# Nanobody variants against a PHP domain protein from Archaeoglobales

Target, the PHP domain protein: MKVDLHIHSIYSDGVATIDQIARRAKERGLKVIAIVDHSVEHRRGITEEKLKKRQMEIERAKDVYGIEILSGIECGILPDGEIALPNFEFDIVIASIHDIMRTEEYYYRIKECLKKNGDRIHVLGHLHSEMFNCGRDFTQDVEIIDLLLEYDVALEINSLHHAPLIDFLDMCSNKPMKYSIGSDAHSVERVGDVDWCFEMARRFLKRGKLILNNI

Starting nanobody, numbered sequentially like the target: EVQLVESGGGLVKPGGSLRLSCAASGFTLSDYLSAWFRQAPGKEREFVSAIKGNGRTYYADSVKGRFTISRDNAKNSLYLQMNSLRAEDTAVYYCAASKNPNYKRLRPEHADYWGQGTLVTVSS

All structures and binding changes described here are computational predictions, not laboratory measurements.

## CDR2 and the start of the CDR3 contact

The first candidate combines N54->K and R56->Y in the nanobody's CDR2, and computed binding goes up. N54 hydrogen-bonds to target E89 and D91, acidic residues on the same loop. K54 stays against E89 and forms a salt bridge with D91, while position 56 trades its own salt bridge with D91 for a hydrogen bond. The positive charge may be better placed at 54, although this comparison cannot separate the two replacements. The candidate becomes the reference, the best design so far, on which further replacements are made and judged.

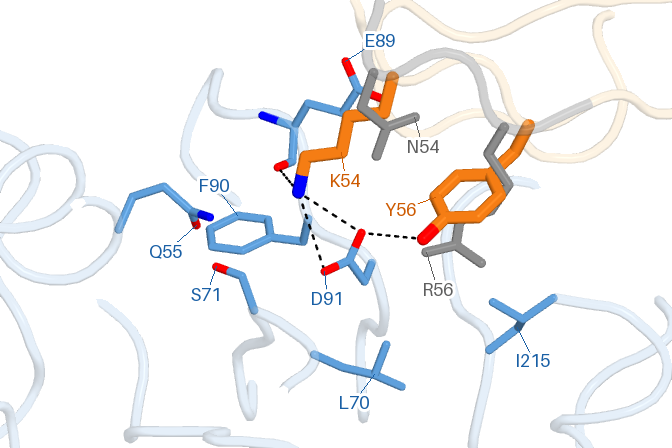
N54->K and R56->Y near target E89, D91 and I215, with old side chains in gray, new ones in orange and target residues in blue. The close-ups each come from a single predicted structure, whose polar contacts are dashed; some don't hold up in repeat predictions, and the text doesn't count them.

Pairing Y56->F with P101->L in CDR3 leaves computed binding about level. Phenylalanine gives up the hydrogen bond to target D91 and rests against I215. Leucine extends the proline's contact with target E89 to N87 and F88, and the backbones of nanobody L101 and K99 hydrogen-bond to N87. A gain at one site may offset a loss at the other. Neither replacement is kept.

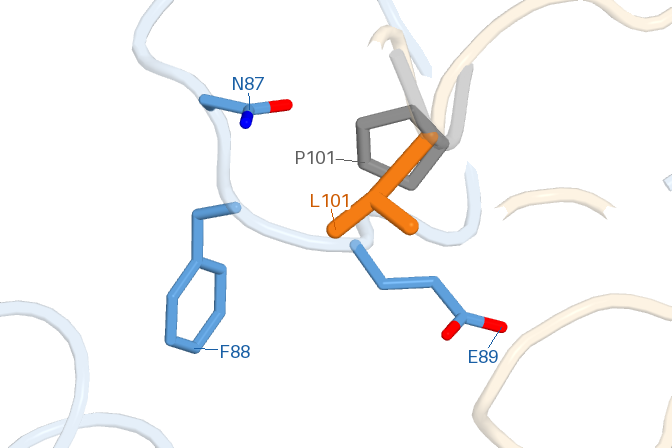
P101->L beside target N87, F88 and E89.

## The middle of CDR3 and the CDR2 contact with D91

Together, N102->Y and K104->T bring a large predicted loss. In the reference, N102 lies against target L85 and hydrogen-bonds to the backbone of F88 and F90, while K104 bonds to the backbone of target G118, I121, Y151 and D152. The candidate cannot be placed reliably on the target, so its contacts are unknown. Tyrosine may be too bulky and threonine too short to preserve these bonds, but the blame cannot be apportioned. Both are discarded.

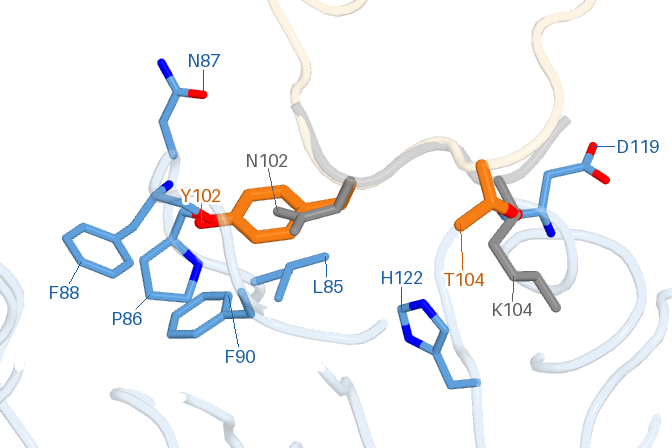
N102->Y and K104->T, overlaid on the reference pose, with target L85, F88, F90, D119 and H122.

In CDR2, K54->T is predicted to weaken binding. Threonine still touches and hydrogen-bonds to target E89, but the salt bridge with D91 and the backbone-mediated bonds to E89 disappear. A short, neutral side chain seems a poor substitute for one that can carry a positive charge along this acidic loop, and K54 stays.

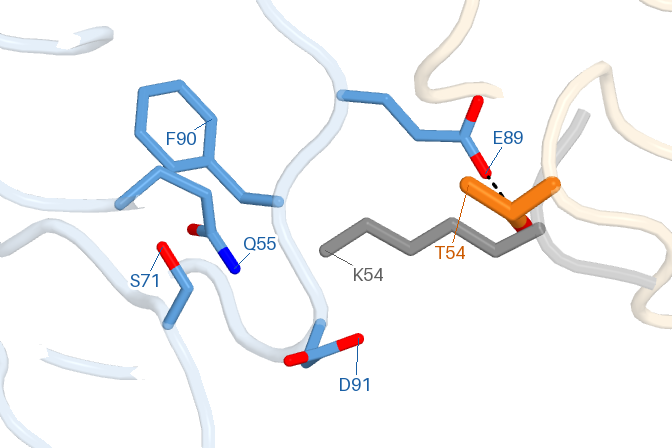
K54->T beside target E89, F90 and D91.

With K54->Y at the same position, computed binding goes down sharply. No dependable arrangement of the complex emerges. Tyrosine cannot reproduce the lysine's salt bridge with target D91, and its rigid ring may also be hard to accommodate beside E89. The reference is unchanged.

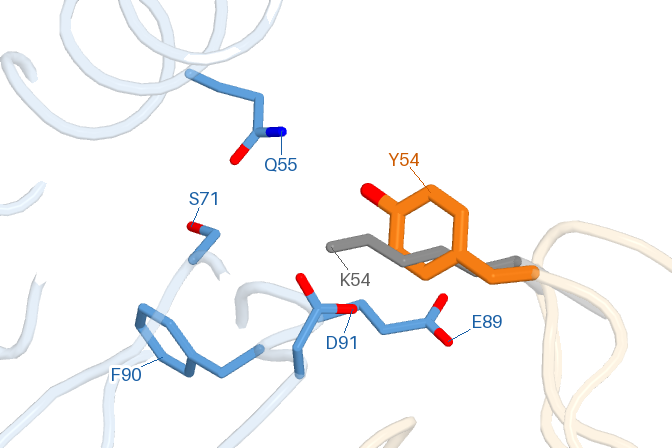
K54->Y with target Q55, S71, E89, F90 and D91.

The CDR3 replacement K104->W is predicted to be severely damaging. Besides its backbone partners, the lysine lies against target D119, I121 and H122, whereas the tryptophan candidate has no trustworthy pose. Lysine's small, charged tip can donate hydrogen bonds in several directions, which probably suits a cluster of backbone carbonyls far better than a flat indole does. K104 is retained.

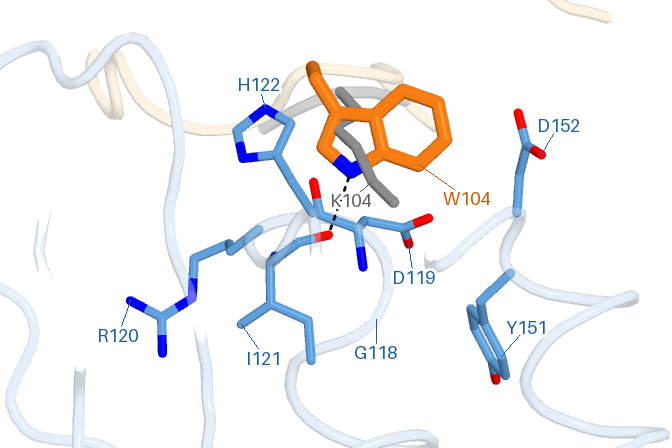
K104->W among target G118, D119, I121, H122, Y151 and D152.

## Around target D119 and E89

Further along CDR3, R107->Q yields a predicted gain. Arginine leans on target D119 and forms a salt bridge with it, while glutamine makes a hydrogen bond instead. Elsewhere, nanobody K54 settles against D91 and loses its bond to the E89 backbone, and K104 no longer nestles against I121. These contacts do not clearly explain the gain. With nanobody K104 and R105 already beside D119, another positive charge may be superfluous. The candidate becomes the reference.

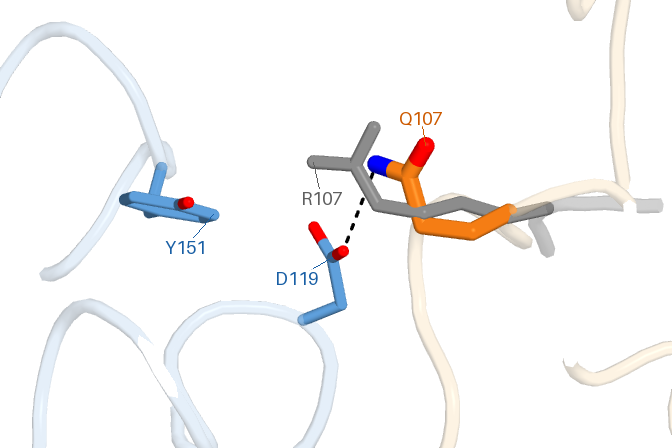
R107->Q near target D119 and Y151.

Computed binding goes down with G53->K in CDR2. Glycine and lysine alike only graze target E89 in this comparison, so the added charge finds no salt bridge. The contacts leave the loss unexplained, though the loop may prefer a backbone shape that glycine adopts most easily. G53 remains.

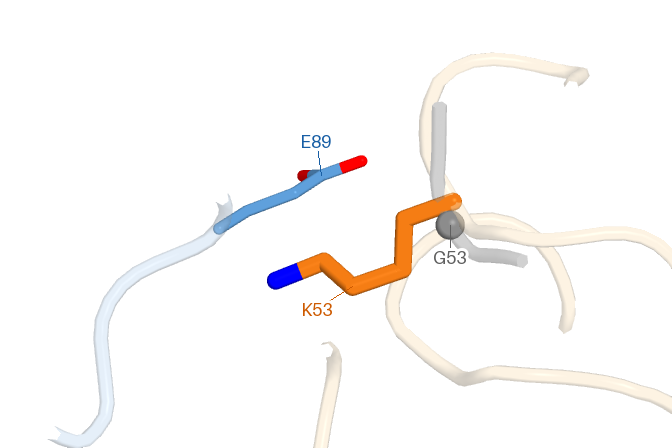
G53->K beside target E89.

The next candidate, K104->Y, is predicted to weaken binding greatly. Its position on the target is uncertain, leaving no new contacts to examine. A tyrosine hydroxyl is unlikely to replace the lysine's bonds to the backbone of target G118, I121, Y151 and D152. As with tryptophan, the result suggests that this site needs a slender, positively charged donor, and the reference keeps its lysine.

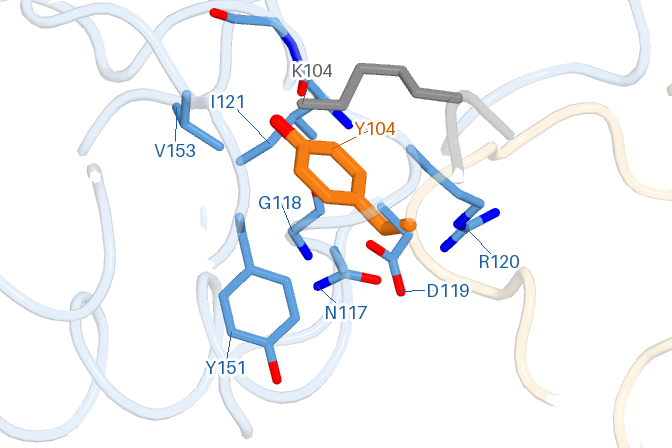
K104->Y, overlaid on the reference pose, with target G118, D119, I121, H122 and Y151.

## CDR2 between the acidic loop and I215

Y56->D produces a large predicted loss. In the current reference, Y56 hydrogen-bonds to target D91 and lays its ring against D91 and I215. Aspartate makes no persistent contact with the target, and nanobody K54 loses its close fit against D91, although K104 regains its fit against I121. Aspartate is probably too short to span the gap, and D91 is likely to repel its charge. The replacement is dropped.

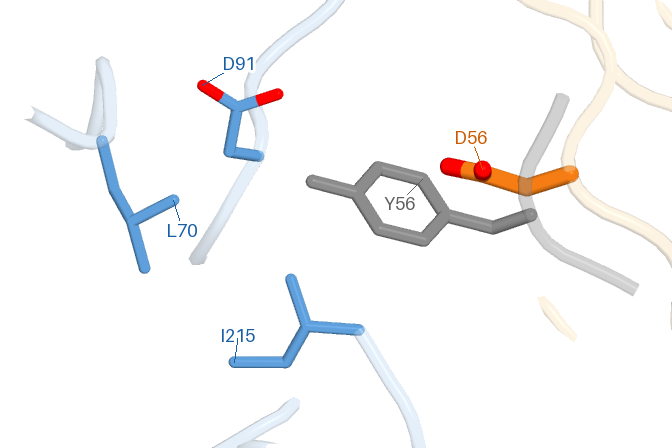
Y56->D near target L70, D91 and I215.

K52->R is predicted to strengthen binding. The lysine simply rests against target E89, whereas arginine forms a salt bridge with E89 and hydrogen-bonds to the F90 backbone and to H122. Nanobody Y58 also comes to lie against target I215 and bonds to its backbone. Since the charge is unchanged, the benefit plausibly comes from arginine's longer reach and broad guanidinium group, which can serve several partners at once. R52 enters the reference.

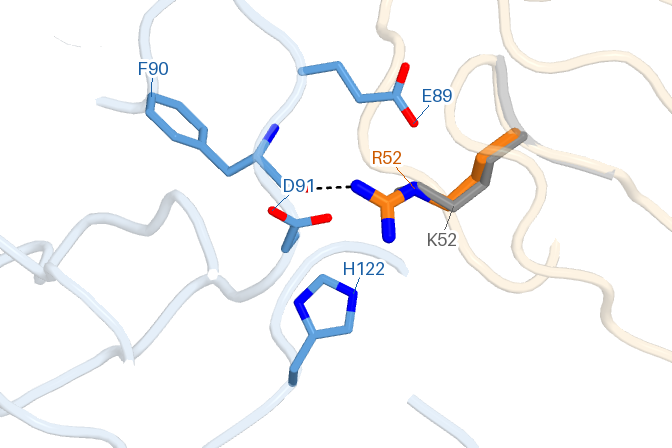
K52->R with target E89, F90, D91 and H122.

When Y56->F is made alone, computed binding goes down steeply. The ring still meets target I215, but its hydrogen bond and close fit with D91 are gone. Nanobody Y58 also loses its hold on I215, and K54 leaves F90 while gaining a bond to the E89 backbone. The hydroxyl thus appears to help seat this part of CDR2, and Y56 is kept. The same replacement is tolerated in the earlier prediction alongside P101->L, perhaps because leucine compensates, or because that candidate lacks R52 and Q107.

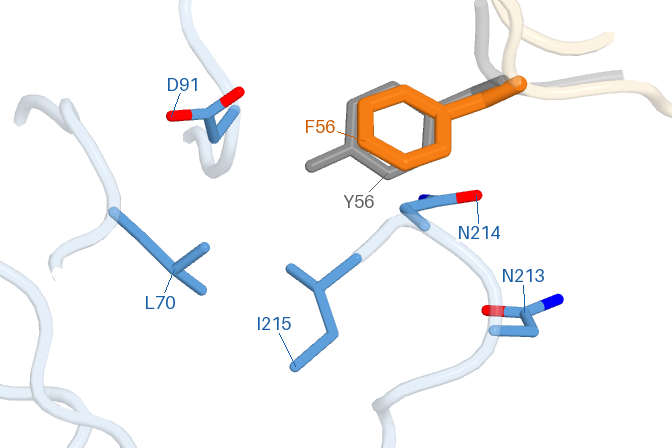
Y56->F near target L70, D91 and I215.

## The D119–R120 and E89–D91 loops

In CDR3, Y103->W is predicted to be tolerated, with essentially no change in binding. Either ring lies against target D119 and R120. An aromatic face seems sufficient here, and the larger indole finds no additional partner. The reference retains Y103.

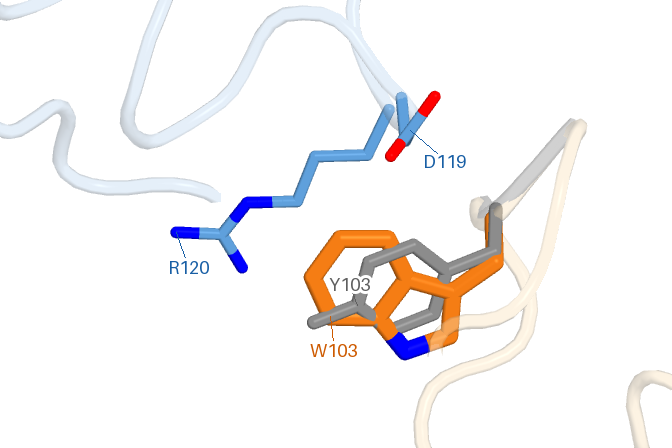
Y103->W against target D119 and R120.

K54->N, which restores the starting residue, is predicted to be strongly damaging. Asparagine preserves the contacts with target E89, but offers D91 a hydrogen bond in place of the salt bridge and no longer lies along F90 and D91. Nanobody Y56 loses its hydrogen bond to D91 as well. This candidate isolates position 54 and, with the threonine and tyrosine variants, suggests that lysine's combination of length and charge matters. K54 stays.

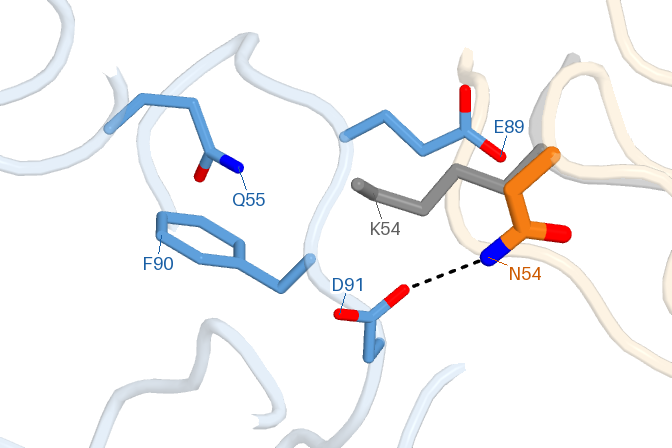
K54->N beside target E89, F90 and D91.

Next to it, G53->N gives a predicted loss. Asparagine keeps the backbone hydrogen bond that glycine makes to target E89 in this comparison and adds a side-chain bond, so the contacts do not account for the result. Because lysine also fares worse than glycine here, a cost in loop conformation is a reasonable inference. The replacement is not adopted.

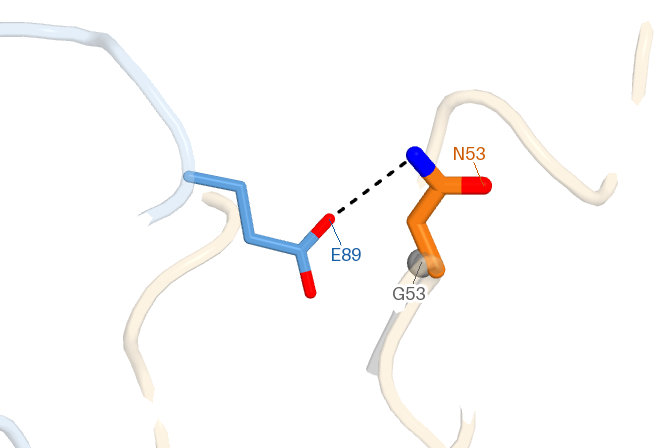
G53->N beside target E89.

## The interface as a whole

The best design of the series carries K52->R, N54->K, R56->Y and R107->Q. Its interface is modelled with confidence, and its computed binding is far above that of the starting nanobody.

Its sequence is: EVQLVESGGGLVKPGGSLRLSCAASGFTLSDYLSAWFRQAPGKEREFVSAIRGKGYTYYADSVKGRFTISRDNAKNSLYLQMNSLRAEDTAVYYCAASKNPNYKRLQPEHADYWGQGTLVTVSS

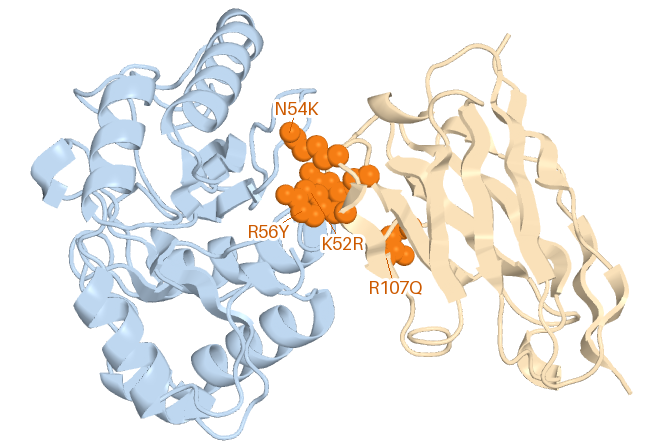
The final complex, with the target in pale blue, the nanobody in pale orange and the side chains that differ from the start as orange spheres.

The predictions favor a binder that meets the target's acidic loops with well-placed hydrogen-bond donors. In CDR2, this means arginine at 52 for target E89, the F90 backbone and H122, lysine at 54 for D91, and tyrosine at 56, with its hydroxyl on D91 and its ring on I215. Nanobody Y58 adds to the contact with I215, and glycine is preferred at 53.

In CDR3, the predictions favor lysine at 104, reaching the target backbone around G118, I121, Y151 and D152. Position 103 accepts tyrosine or tryptophan, and neutral glutamine is preferred to arginine at 107. Nanobody N102 bonds to the backbone of target F88 and F90, and R105 pairs with D119, although neither is tested alone.

The replacements to avoid, on these predictions, are aromatic rings at 54 or 104, short neutral residues at 54, an acid or a ring without its hydroxyl at 56, and lysine or asparagine at 53. Positive charge appears to help where its geometry fits a particular partner, and a nearby acidic residue is not enough to ensure that.